Target, a KTSC domain-containing protein: MNMIPVRSSAICAIGYDSLTRRMQINFHDSGTYTFCRVPQRIFDGFLSASSKGTYYNRYIRDRYHC

Starting design, an 86-residue minibinder: SREDEGLLHALDDVAFAHRKDAGALPRVLRLARTVMEKAPSVRLYVAEILADFLRDAGASREDRLRVVEVLSRYVGREPYTEYILR

Predicted structure:
């Protein structure tokens, strides 16, 4: 999975595999976490969000646990 | 835009809440049409929401064909038609 570096106080990089719908988030202080059954629309919105931390808390945090 | 993204997520939340209830399809479709009318930029993402809903709810082929018919009025027969009918 290719990780894309991002500018965020909390997140170093994000990655997505559209074939498997798996997403990874590399947090500055806690490492890499994997999320499952993540729709393309969620990753696209995450990548384009002005605040990655706010987007994560609002749309990802409680929804896509493997 | 932020407003378009907000409309998309509002629909997504409703679809997710009813994801095991094929009987909710008329309501989900009504909201989806409203979003596609107000926010043309997210129409393909609305198609993804509907496809995921149909699969999660175990919707009948008749229901899937109805959804394809509605979507064709907004996005044509591009990539979600085949995915929805599979």
């Amino acid at each position: 999975m290719n990780m894309i570096p991002v500018r965020s106080s909390a997140i170093c990089a994000i990655g997505y595999d559209s074939l498997t719908r798996r997403m990874q988030i590399n947090f500055h202080d806690s490492g890499t976490y994997t999320f499952c059954r993540v729709p393309q629309r969620i990753f696209d919105g995450f990548l384009s969000a002005s605040s990655k931390g706010t987007y994560y808390n609002r749309y990802i945090r409680d929804r896509y646990h493997c | 835009s932020r407003e378009d993204e907000g409309l998309l997520h509002a629909l997504d939340d409703v679809a997710f809440a009813h994801r095991k209830d094929a009987g909710a399809l008329p309501r989900v479709l009504r909201l989806a049409r409203t979003v596609m009318e107000k926010a043309p930029s997210v129409r393909l993402y609305v198609a993804e929401i509907l496809a995921d809903f149909l699969r999660d709810a175990g919707a009948s082929r008749e229901d899937r064909l109805r959804v394809v018919e509605v979507l064709s009025r907004y996005v044509g027969r591009e990539p979600y038609t085949e995915y929805i009918l599979r």

The site comprised target R21 on a strand, P39, R63 and Y64 in loops, and the helical residues Q40, R41, I42, D44, G45, Y55 and Y59. The binder faced it with helix 1 (H9, D12, D13, F16) and helix 3 (Y45, E48, I49, D52).

Nothing was measured: all structures and outcomes were computed predictions. Each mutant was made from, and compared with, the best design so far, called the template.

## Mutant 1: D12V + E48F

Binder D12 formed a salt bridge with target R41, while binder E48 paired with target R21 and R41 and hydrogen-bonded to the backbone of Q40 and R41. After D12V + E48F, the binder showed a large loss in predicted affinity. No reliable complex emerged, probably because hydrophobic side chains could not replace acids beside arginines.

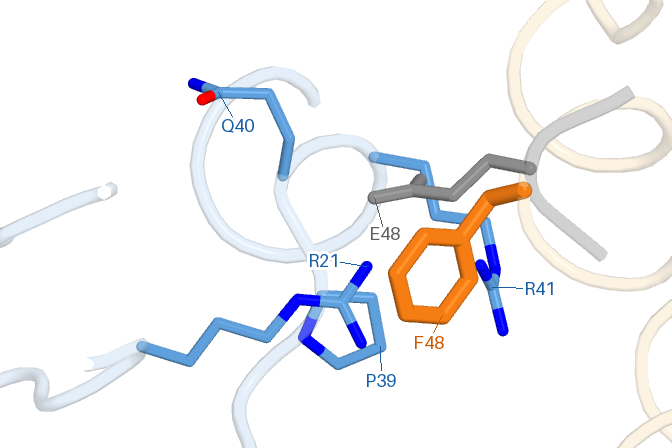
E48F laid onto the template's pose, with the old side chain gray, the new one orange, and target R21, P39, Q40 and R41 blue. Only one of the repeated predictions is pictured each time, with dashes for its possible hydrogen bonds; some don't hold up in repeat predictions, and the text doesn't count them.

## Mutant 2: D12F

Here only D12, the helix 1 partner of target R41, was replaced. Predicted affinity was severely compromised. The binder could not be placed with confidence, suggesting that a ring was no substitute for the charge pair, even with E48 intact.

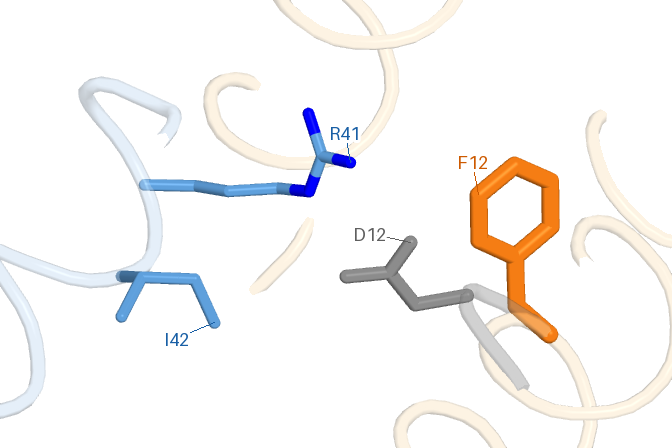
D12F laid onto the template's pose, beside target R41 and I42.

## Mutant 3: Y45R + E48Q

On helix 3, Y45 lay against target R41 and hydrogen-bonded to target D44, while E48 bridged target R21 and R41. Modelled binding was sharply reduced, and the docking became uncertain. Removing an acid and adding a positive charge near target R41 could each have contributed.

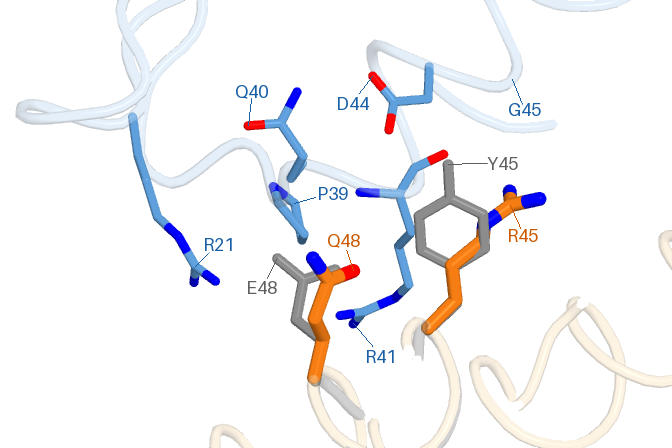
Y45R + E48Q laid onto the template's pose, with target R21, P39, Q40, R41, D44 and G45.

## Mutant 4: E5W

E5, early in helix 1, only grazed target G45 and Y55. The prediction for E5W was improved binding, and this mutant became the template. W5 rested against target D44 and G45, and binder H9 gained a hydrogen bond to target Y55. Glycine leaves a helix surface exposed, which the broad indole plausibly covered.

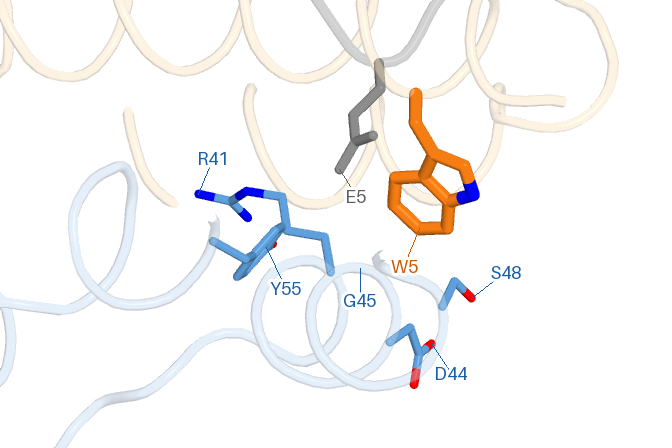
E5W with target R41, D44, G45, S48 and Y55.

## Mutant 5: I49A

I49 on helix 3 leaned on target R41. Next to the template, I49A was predicted to bind far worse. No dependable binding mode remained, perhaps because alanine was too short to support the arginine's aliphatic stem.

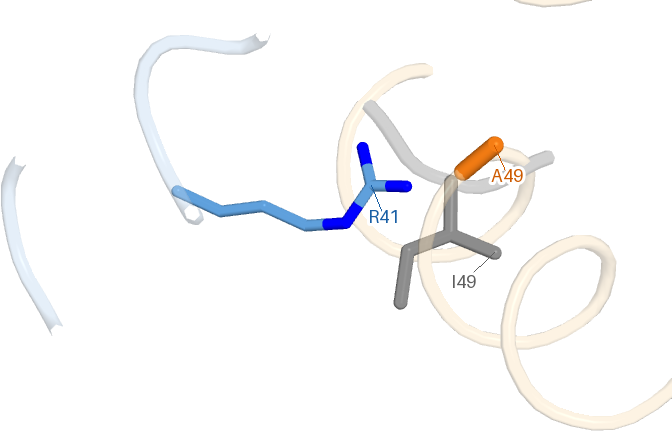
I49A with target R41.

## Mutant 6: F16W + L31A

F16 on helix 1 had touched target R63 initially, but in this template neither it nor L31 on helix 2 held a lasting contact. After F16W + L31A, the binder gained predicted affinity, and both mutations were carried forward. W16 lay against target R63, while A31 stayed out of contact. The larger ring may have suited the arginine better, although neither mutation was tested alone.

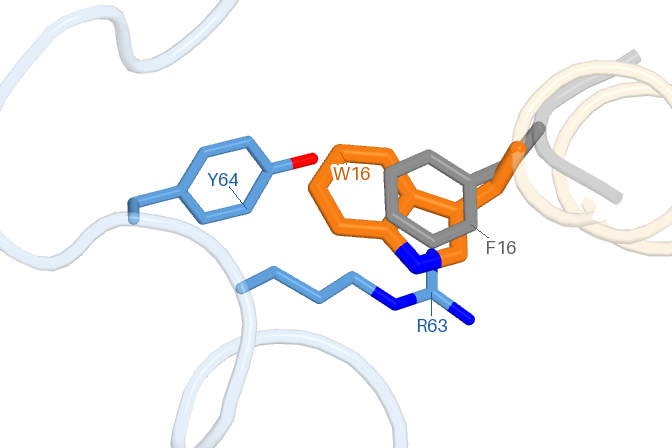
F16W with target R63 and Y64.

## Mutant 7: R19E

Binder R19 sat in a loop without persistent target contact. Predicted affinity for R19E was compromised. E19 found no partner either, so the contacts did not explain the loss.

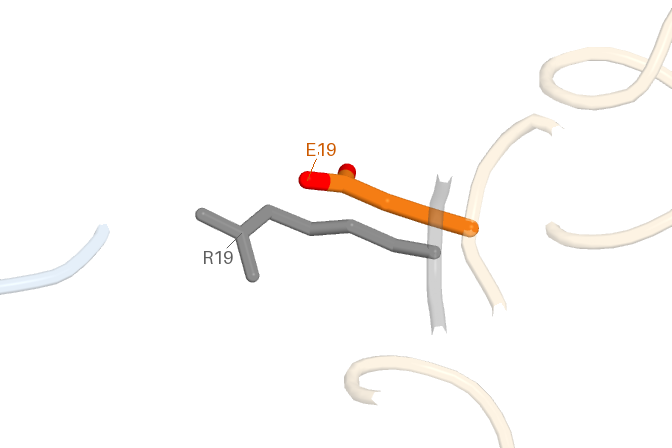
R19E, with no target residue near enough to draw.

## Mutant 8: E48M + Y83Q

Binder E48 held target R21, R41 and the nearby backbone, whereas Y83 on helix 5 had no regular partner on the target. Computed binding was greatly reduced, with no trustworthy placement. Methionine's inability to form salt bridges was a likely cause, but Y83Q could also have mattered.

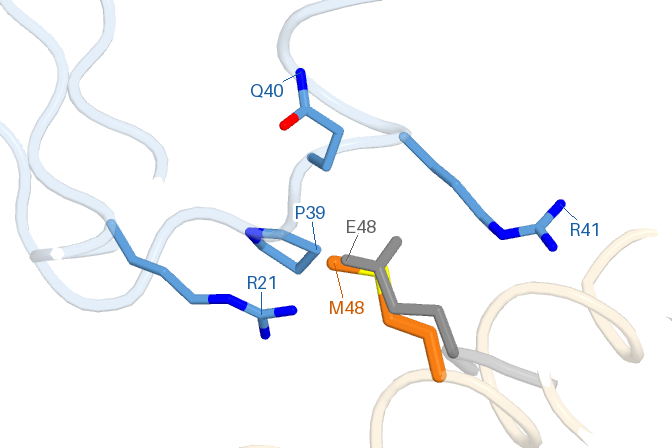
E48M with target R21, P39, Q40 and R41.

## Mutant 9: Y83R

Binder Y83, which lacked stable target contact, was now changed alone. The prediction was heavily impaired binding, without a well-defined complex. No lost contact accounted for this; repulsion from target R21 or disturbed packing within the binder were possibilities.

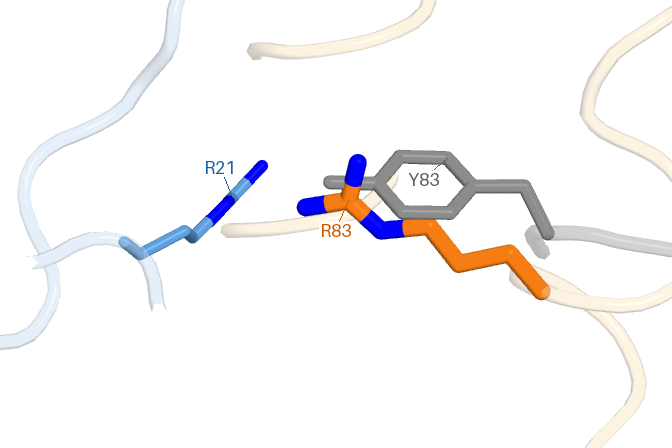
Y83R laid onto the template's pose, near target R21.

## Mutant 10: E48W + Y83W

Tryptophan replaced both binder E48, the partner of target R21 and R41, and the noncontacting binder Y83. This mutant was expected to bind far worse than the template. Its position on the target was unresolved. A bulky ring probably fitted the glutamate's polar niche poorly, though the two mutations' effects were not separated.

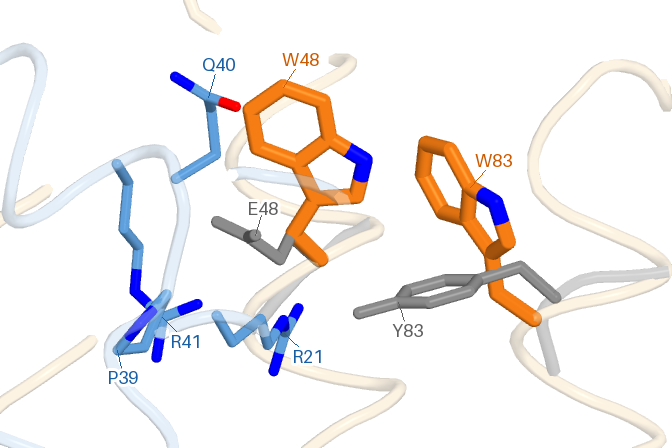
E48W + Y83W laid onto the template's pose, with target R21, P39, Q40 and R41.

## Mutant 11: A31L + E78N

Neither binder A31 on helix 2 nor E78 in a loop engaged the target consistently. After A31L + E78N, predicted affinity rose, giving a new template with the original leucine restored. L31 and N78 also lacked lasting target contacts, leaving the gain unexplained. Internal packing or overall charge might have been involved.

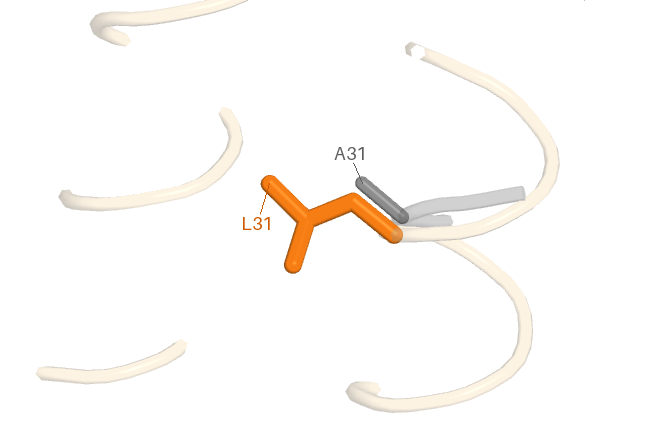
A31L, with no target residue near enough to draw.

## Mutant 12: H9F + Y45N

Binder H9 touched target Y55 and Y59, hydrogen-bonding to the former, and binder Y45 met target R41 and D44. Predicted affinity was badly compromised. F9 contacted target I42 and Y59, N45 merely brushed target R41, and binder E48 picked up packing against that arginine. The lost hydrogen bonds to target Y55 and D44, along with the missing tyrosine ring, probably outweighed the new contacts.

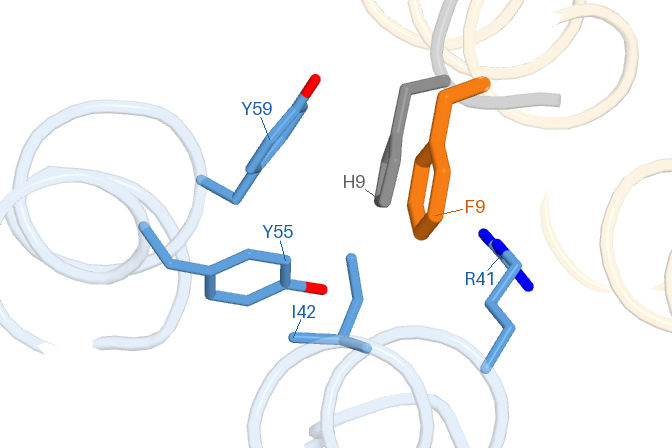
H9F with target R41, I42, Y55 and Y59.

## Mutant 13: D13G + Y45L

D13 on helix 1 formed a salt bridge with target R63, and Y45 on helix 3 spanned target R41 and D44. Modelled binding fell steeply, and no convincing arrangement was found. Glycine removed a charge and may have loosened the helix, while leucine lacked tyrosine's hydroxyl; either could have been responsible.

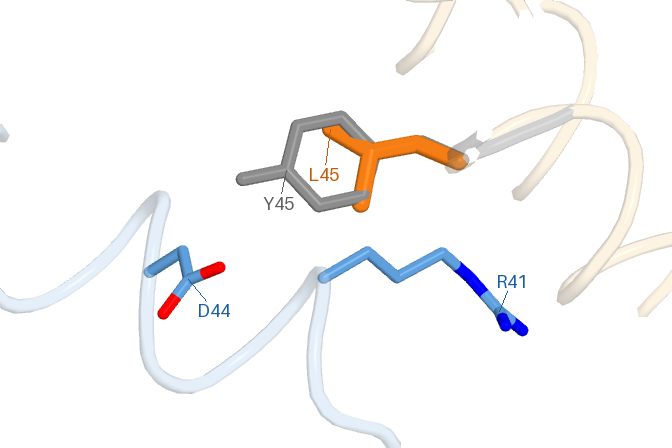
Y45L laid onto the template's pose, with target R41 and D44.

## Mutant 14: W16F + I49V

Binder W16 lay against target R63, and binder I49 against target R41. The prediction for W16F + I49V was strongly impaired binding. Both smaller residues kept their partners, so the contacts alone did not explain the drop. One or both may have covered less of the arginine surface.

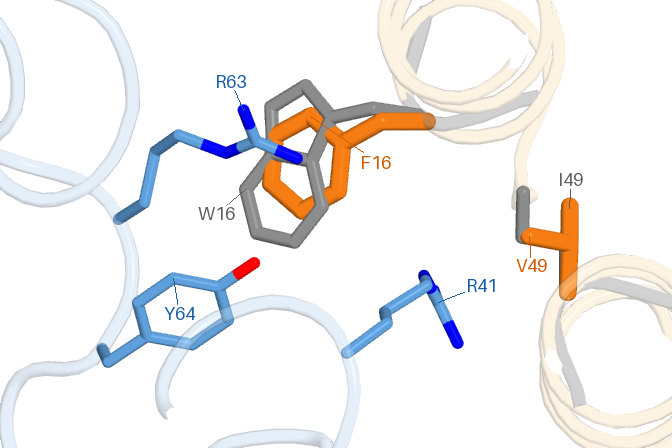
W16F + I49V with target R41, R63 and Y64.

## Mutant 15: R19E

Binder R19, still without a steady target partner, was mutated again in the newer template. The mutant was predicted to bind worse. E19 made no lasting contact, but binder R55 now lay close to target R21. That repulsion might have contributed, although it had not appeared in the earlier R19E mutant.

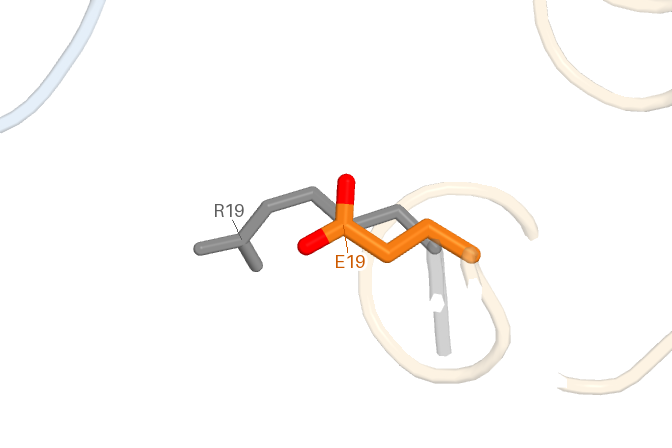
R19E, with no target residue within drawing distance.

## Mutant 16: D12Y

Binder D12 still lay against target R41 and formed a salt bridge with it. After D12Y, the binder showed a large loss in predicted affinity. Y12 touched target R41 and I42 and hydrogen-bonded to target Y64, and binder E48 gained packing against target R41. However, the salt bridge at position 12 vanished, as did the one between binder D13 and target R63. As with D12F, a small acid apparently suited this position better than a ring.

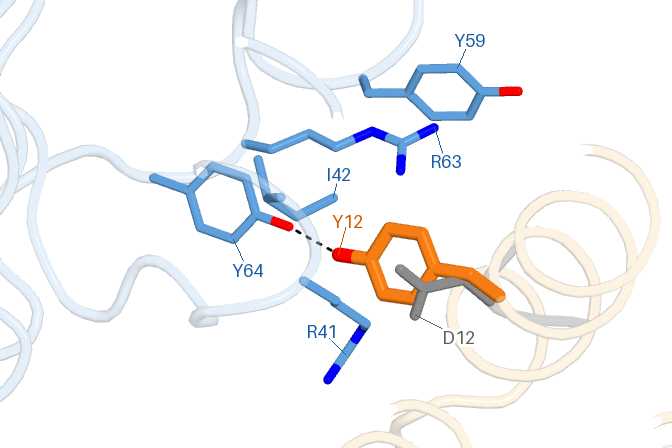
D12Y with target R41, I42, Y59, R63 and Y64.

## What the predictions favored

The best design was mutant 11, which differed from the start by E5W + F16W + E78N. It was predicted to bind far better than the start, with a confidently modelled interface.

Final sequence: SREDWGLLHALDDVAWAHRKDAGALPRVLRLARTVMEKAPSVRLYVAEILADFLRDAGASREDRLRVVEVLSRYVGRNPYTEYILR

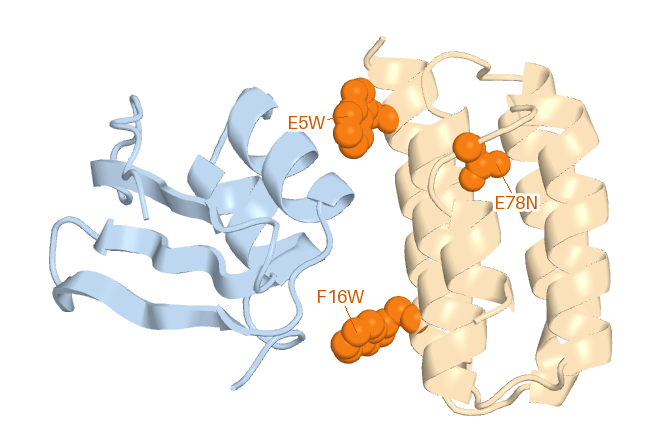
The final complex, with the target pale blue, the binder pale orange, and side chains differing from the start as orange spheres.

The predictions favored a binder that met the target's arginines with both charge and packing. Acids at binder positions 12, 48 and 52 surrounded target R41, the latter two also reaching target R21, while binder I49 and Y45 supplied a branched hydrophobe and a hydrogen-bonding ring. Single mutations supported D12 and I49. Binder E48, Y45, H9 and D13 were changed only in pairs, and D52 never.

Along helix 1, the preferred designs had tryptophan at position 5 over target D44 and G45, histidine at 9 beside target Y55 and Y59, and an acid at 13 with tryptophan at 16 against target R63. The predictions argued against replacing the tested salt-bridging acids with uncharged residues, shrinking I49 or giving up Y45. They also disfavored R19E and Y83R, although neither binder position held a steady contact with the target.